# Mutating a minibinder against bacterial tRNA (guanine-N(1)-)-methyltransferase

The starting design is an 88-residue minibinder that rests its second and third helices against a bacterial tRNA (guanine-N(1)-)-methyltransferase. All structures and changes in binding described here are computational predictions, unconfirmed by experiment.

Target sequence: MRIDVLTLFPNMINSYIGESIISRAIENKIIEVNVIDFRSFSASKHKKVDDSPYGGGSGMVLSVQPIHDCLISIEGYKEALKIMMTPQGKTYHQTDAYELTKVNHMIILCGHYEGYDERIRDLFDLEISIGDYVLTGGEIGALVLIDSISRLIPNVLNKGDSFKDDSFSSYMLEHPHYTRPQVFNGKAVPDVLLSGNHKEIEKWRQEQSLKRTKERRPDLLKRGDDNGKV

Starting binder sequence: GDDAEAVAKEVEAKLDSAKSQLDRFEEEVKKSDDPEFKKQYADAKQAYDKINKKFEREKAEGPAEISKKGFEKRFRMLGAMLKKLENR

Predicted starting complex, target first:
Amino acid sequence: MRIDVLTLFPNMINSYIGESIISRAIENKIIEVNVIDFRSFSASKHKKVDDSPYGGGSGMVLSVQPIHDCLISIEGYKEALKIMMTPQGKTYHQTDAYELTKVNHMIILCGHYEGYDERIRDLFDLEISIGDYVLTGGEIGALVLIDSISRLIPNVLNKGDSFKDDSFSSYMLEHPHYTRPQVFNGKAVPDVLLSGNHKEIEKWRQEQSLKRTKERRPDLLKRGDDNGKV
Amino acid sequence: GDDAEAVAKEVEAKLDSAKSQLDRFEEEVKKSDDPEFKKQYADAKQAYDKINKKFEREKAEGPAEISKKGFEKRFRMLGAMLKKLENR
């Protein structure tokens, strides 16, 4: 899997992907992450990437030319899935991460300022939001995608089954977890987890997961019923 | 070549099929007050529009410039969105 990140702040991306599991996945060539500063593609004398908006208004808008020329410079850009990070996009969920693992090459654009020249949207295949909040730039959103997708690729985690029990993989919140000690401040690990009865443990886990989901995230139960994963 | 023209026809047929499905859902979404259904429709409509713009752009460059693999991936993603709308 190849990921190209278009950003004005390469160090924000490079600092994160240089750590732990993700850096190991890159080093082992399981994933390739290229960070491209699209300012270098500006045709302007001063390498400008922004300008004031037509029609007036406060702030600056990212210009189309540097981003367009950056895109077409990337080998395979026509086949690559082109993603724009924007609060106006589709809200990103775990099911989207699973679908994106099927993509061999993606390009992720990180925005800044008041937003993008509208013509940039036509160059991109997906517009993705990581939530109903505005950030200073798209780099945190791009990192959310890189992290959440990378951990789903075989051989990135130590054991291939560790992501199957995640809260959002089954449209239910995870069951409670307990580890040593068996008693802490008068609170004991539930007896079923100490029983060695794997059928009863799994039943208890499913009951707890459903109970917690009903209490905290009943919306996930509706989403699970309505999700056509094809 | 012949392969390039066949790819263009295949992409066009898939776009026509997707548009027909979206037109049916548009009438239903206008009558619905379900915000999740309206959002699912909007996402699928946007995905369709972006695929159509990509096709028109590449077709204008020449039929040989149409990336079959690029469109197959995008139609798979759109198909999942359309299936979700159908199964609501």

On binder helix 2, D43 lies against target K90, and K53 pairs with target D122. Binder K50 hydrogen-bonds to the backbone of target R121 and F124, leans on D125 and forms a salt bridge with E127. Farther along, binder K54, E61 and E65 gather around target K78, while loop residue S67 hydrogen-bonds to target E79. On helix 3, R74 pairs with target D125, and M77 sits against target L81 and L126.

Mutations always refer to the binder. Each trial is built on and compared with the current lead, which is initially the starting design.

## Trial 1: K50I/K53E/E58Q

K50I/K53E/E58Q, all on helix 2, is predicted to impair binding severely. The variant has no reliable pose, so any explanation rests on the old contacts. Isoleucine cannot make the side-chain hydrogen bonds of K50, and E53 would face target D122 with a like charge. E58 only grazed target K78. The individual effects cannot be separated.

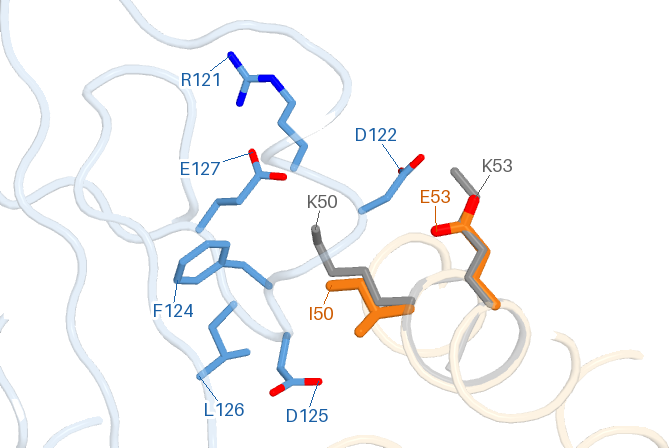
K50I and K53E laid onto the earlier pose near target R121, D122 and F124 to E127, with old side chains gray, new ones orange and target residues blue. Dashes in these pictures mark polar contacts in a single prediction; the text follows the consensus of the predictions, so the two can differ.

## Trial 2: K50D

With K50D alone, computed binding goes down sharply, and the complex is again too uncertain to interpret. Aspartate is short, lacks a side-chain hydrogen-bond donor and would bring negative charge toward target D125 and E127, all plausible reasons for a poor fit.

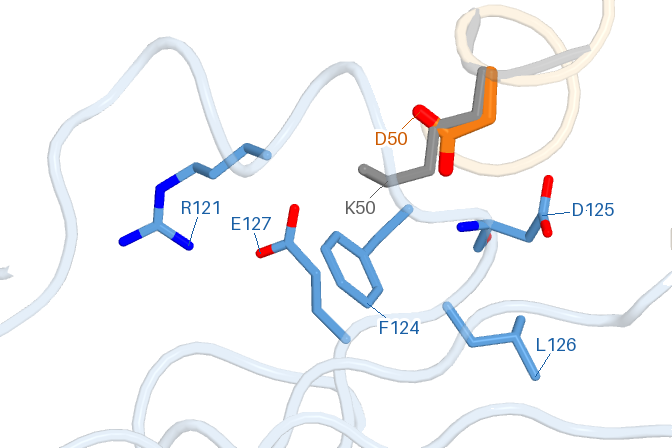
K50D laid onto the earlier pose beside target R121, F124, D125 and E127.

## Trial 3: K50Q/G70K/A80Y

K50Q/G70K/A80Y underperforms badly in silico and yields no trustworthy pose. Glutamine removes the charge that paired with target E127. The other mutations add bulk to helix 3, where G70 only brushed target E79 and A80 had no stable contact. Any of them could contribute.

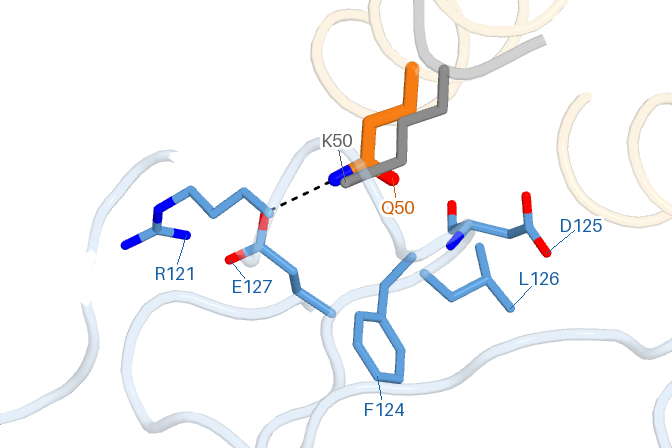
K50Q with target R121, F124, D125 and E127.

## Trial 4: E65K/K84L/R88Y

E65K/K84L/R88Y is predicted to be highly deleterious, leaving the binder's placement uncertain. Loop residue E65 formed a salt bridge with target K78, which a lysine would be expected to repel. K84 and R88, near the binder's C-terminus, had no consistent partners. Charge reversal is a reasonable suspect, but it is not tested alone.

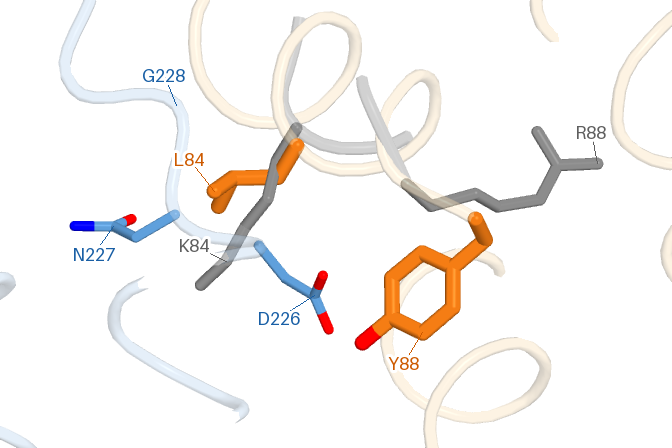
K84L and R88Y laid onto the earlier pose near target D226, N227 and G228.

## Trial 5: D43S/E61K/S67A

Computed binding drops steeply with D43S/E61K/S67A, and no dependable pose emerges. S43 shortens the side chain that lay on target K90, and A67 loses the hydroxyl that bonded to target E79. K61 replaces another acidic partner of target K78 with a like charge, echoing the previous trial, although the cause is again not isolated.

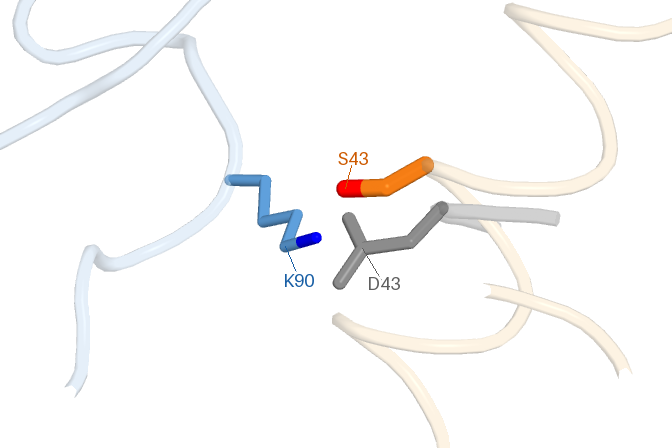
D43S beside target K90.

## Trial 6: Q46N

Q46N is predicted to be neutral. On helix 2, glutamine and the shorter asparagine both make only glancing contact with target E127, so there seems to be little to lose. The mutation is not kept.

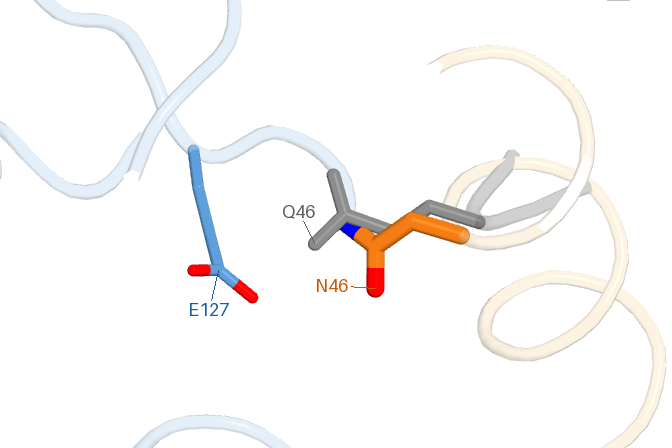
Q46N beside target E127.

## Trial 7: K50R

K50R is predicted to be harmful, though less so than K50D, and its pose is unreliable. Arginine retains the positive charge, so charge alone evidently does not satisfy this site. Its longer side chain and broad guanidinium group may fit poorly where lysine meets the backbone of target R121 and F124.

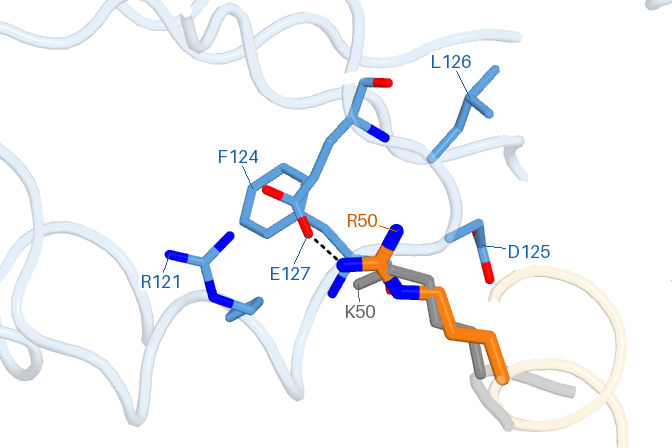
K50R with target R121, F124, D125 and E127.

## Trial 8: K50H/K53A/M77I

K50H/K53A/M77I leaves computed binding about the same. H50 preserves the hydrogen bonds to the backbone of target R121 and F124, packs against both residues, and replaces the E127 salt bridge with a hydrogen bond. A53 gives up the salt bridge to target D122, while I77 still covers target L81 and L126. Binder Q46 and the G70 backbone gain hydrogen bonds to target E127 and E79, respectively.

This suggests that reaching the target backbone matters more at position 50 than a full charge, though the accompanying changes could mask a cost. The starting design remains the current lead.

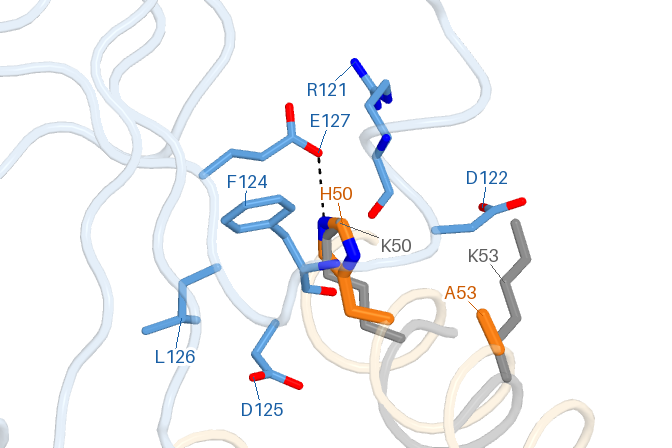
K50H and K53A with target R121, D122 and F124 to E127.

## Trial 9: N87Y

N87Y is predicted to be harmless but brings no gain, and is set aside. Neither side chain makes lasting contact with the target from this end of helix 3.

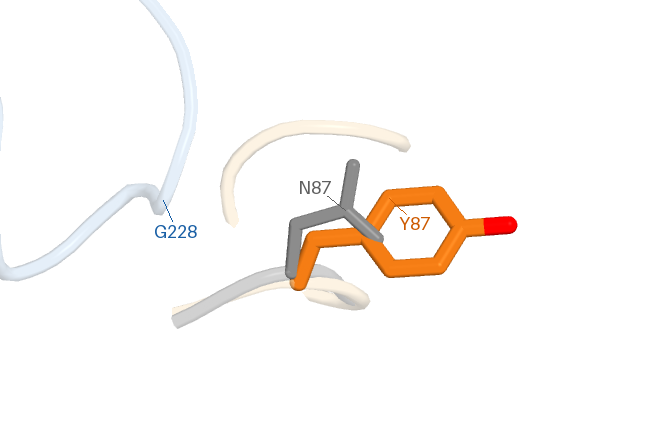
N87Y near target G228.

## Trial 10: Q46M

Computed binding is essentially unchanged by Q46M, which is not retained. Methionine skims target E127 just as glutamine does, suggesting that this position tolerates both polar and nonpolar side chains.

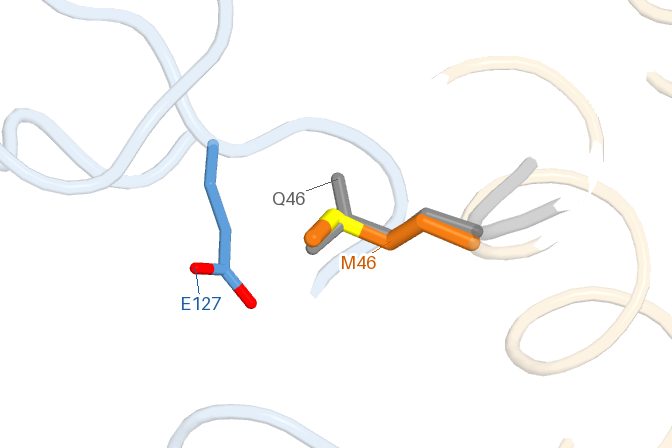
Q46M beside target E127.

## Trial 11: A80I

A80I performs on a par with the current lead in silico. Isoleucine reaches from helix 3 to target E99, which alanine did not steadily touch, and binder Q46 gains a hydrogen bond to target E127. However, binder K53 stops packing on target D122, and binder K84 comes near the like-charged target K90. These changes may cancel out, and A80 stays.

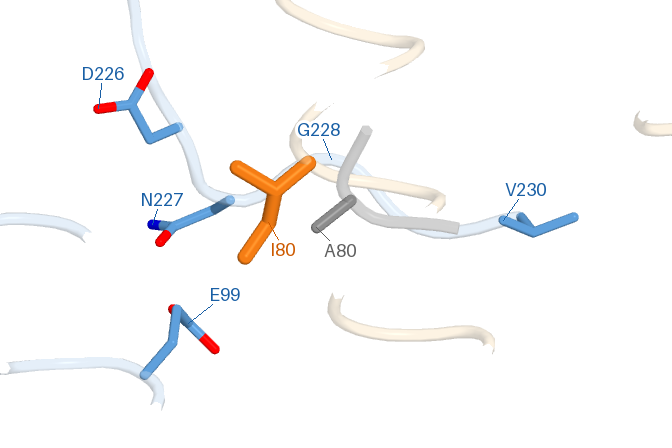
A80I with target E99, D226, N227, G228 and V230.

## Trial 12: D43E

D43E has no appreciable predicted effect and is not adopted. The longer glutamate keeps the negative charge and lies against target K90 as aspartate did.

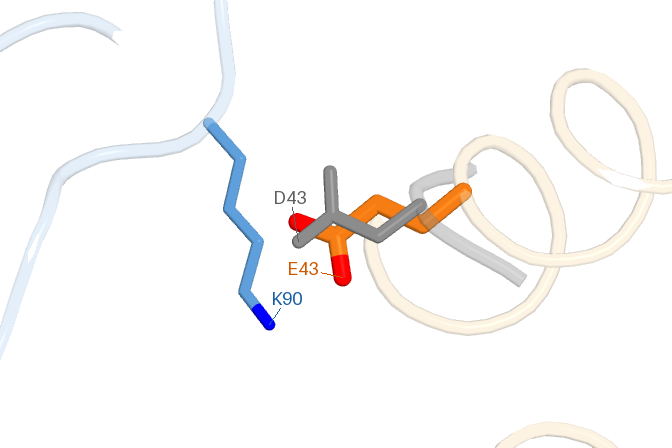
D43E beside target K90.

## Trial 13: K73Y

K73Y is predicted to improve binding greatly and becomes the current lead. Lysine at this helix 3 position hardly reached target N104. Tyrosine packs against the target loop at V103 and N104 and hydrogen-bonds to the N104 backbone. Its mix of a broad ring and a polar tip probably suits a patch offering both a nonpolar side chain and exposed backbone.

Elsewhere, binder K39 and Q46 gain hydrogen bonds to the target G89 backbone and E127, respectively, and binder R76 settles on target E99. Binder K53 no longer packs on target D122. K50 loses its salt bridge and packing with target E127, further evidence that this ion pair is dispensable.

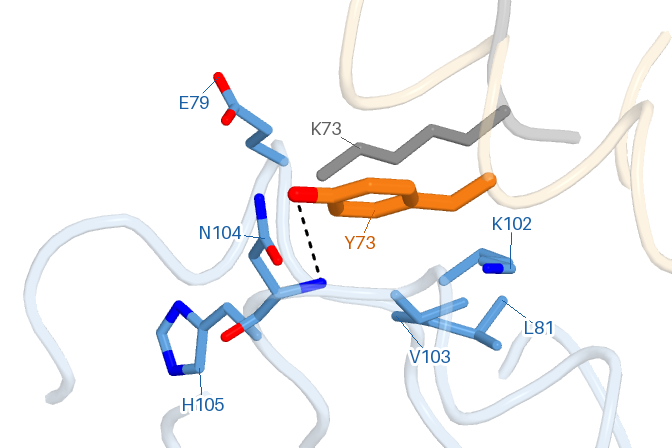
K73Y with target E79, L81 and K102 to H105.

## Trial 14: M81I

M81I strongly underperforms the current lead in silico. Methionine on helix 3 packed against target K90, whereas the shorter, β-branched isoleucine finds no stable partner. Binder Y73 also loses its hold on target N104, and binder R74 its hydrogen bond to the target E79 backbone. Binder K50 and K53 regain salt bridges to target E127 and D122, but these do not compensate. Methionine's reach and flexibility may help seat the whole of helix 3.

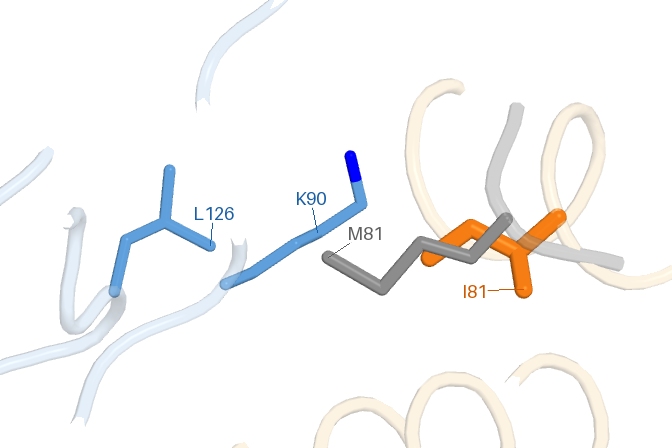
M81I with target K90 and L126.

## Trial 15: K53R/S67A/K84E

K53R/S67A/K84E is predicted to be beneficial, and all three mutations pass into the current lead. On helix 3, E84 turns a like-charge encounter with target K90 into a salt bridge, although it sits near the acidic target D96. A67 trades the hydrogen bond to target E79 for packing, and position 53 has no regular contact before or after. Binder K39 adds a hydrogen bond to the target Q88 backbone, while binder A80 draws back from target E99.

The new salt bridge is an appealing explanation, but no variant isolates it. S67A also appeared in trial 5 and is evidently tolerated in the present combination.

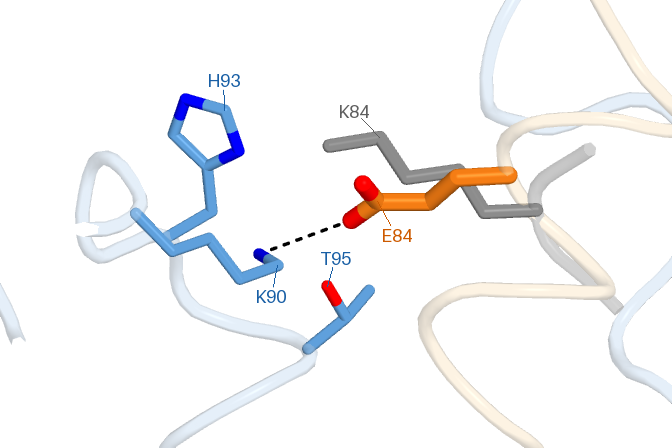
K84E with target K90, H93 and T95.

## Trial 16: K50Q

On its own, K50Q sends computed binding far down. Glutamine keeps the hydrogen bond to the target F124 backbone and the packing on D125, but loses the R121 backbone bond and the packing on F124. Binder R74 lets go of the target E79 backbone, and binder K54 approaches the like-charged target K82. New salt bridges from binder R53 and E65 to target D122 and K78 do not make up the difference.

The comparison with histidine suggests that position 50 needs to engage the backbone at both R121 and F124.

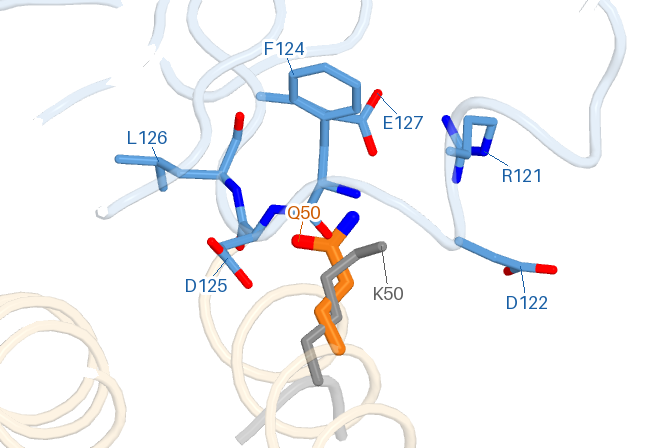
K50Q with target R121, D122 and F124 to E127.

## Trial 17: E65A/G70A/A80L

E65A/G70A/A80L is predicted to be neutral overall and is not carried forward. E65 has no persistent contact in the current lead, and neither does A65. A70 packs on target E79, and L80 spreads over target T95, D96 and E99. Binder R53 and K69 pick up target D122 and E79, respectively, while binder R74 loses its packing on target L81. As with A80I, nonpolar bulk against this largely acidic surface seems to offer little.

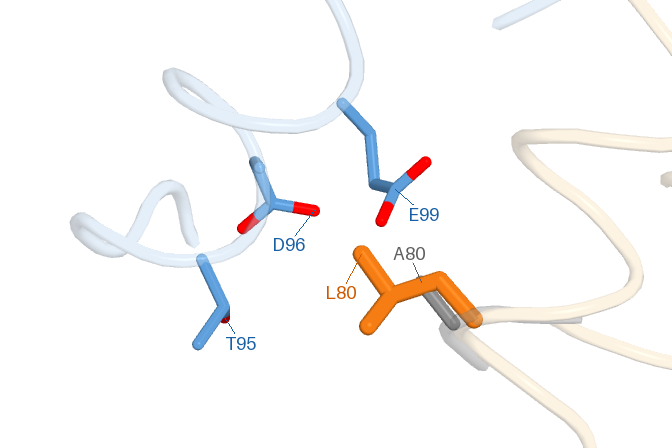
A80L with target T95, D96 and E99.

## The resulting design

The best design overall is the one from trial 15, carrying K53R/S67A/K73Y/K84E. Its interface is modelled with confidence, and it is predicted to bind far better than the starting design.

Final binder sequence: GDDAEAVAKEVEAKLDSAKSQLDRFEEEVKKSDDPEFKKQYADAKQAYDKINRKFEREKAEGPAEIAKKGFEYRFRMLGAMLKELENR

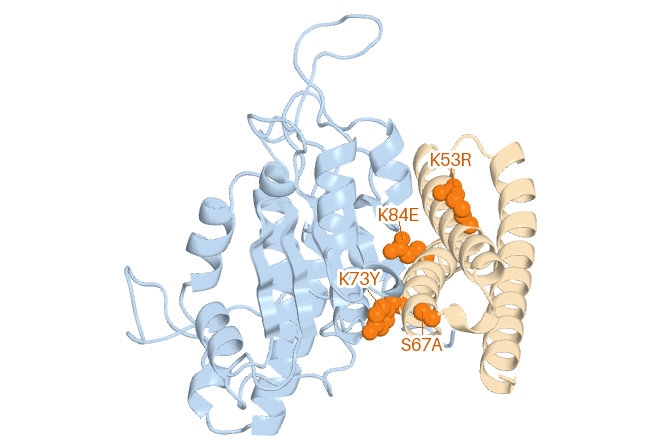
The whole final complex, with the target pale blue, the binder pale orange and side chains that differ from the start shown as orange spheres.

## What this target wants from a binder

The predictions favor a hydrogen-bond donor at binder position 50 that reaches the backbone of both target R121 and F124. Lysine does so, as does histidine in the one combination tried. On helix 3, they favor tyrosine at 73 against target V103 and N104, and a long, flexible methionine at 81 against target K90. Binder R74 against target D125 and a hydrophobic residue at 77 against target L126 complete the modelled center of the interface, although R74 is never varied.

Around that center, the predictions lean toward acidic partners for the target's lysines, with binder E61 near K78 and binder E84 near K90. That evidence comes only from combined mutations.

The choices to avoid, by these predictions, are aspartate, glutamine or arginine at binder position 50, isoleucine at 81, and probably isoleucine at 50 and lysine at 61 or 65. The substitutions tried at 46 and 87, glutamate at 43 and larger aliphatic side chains at 80 bring no computed gain.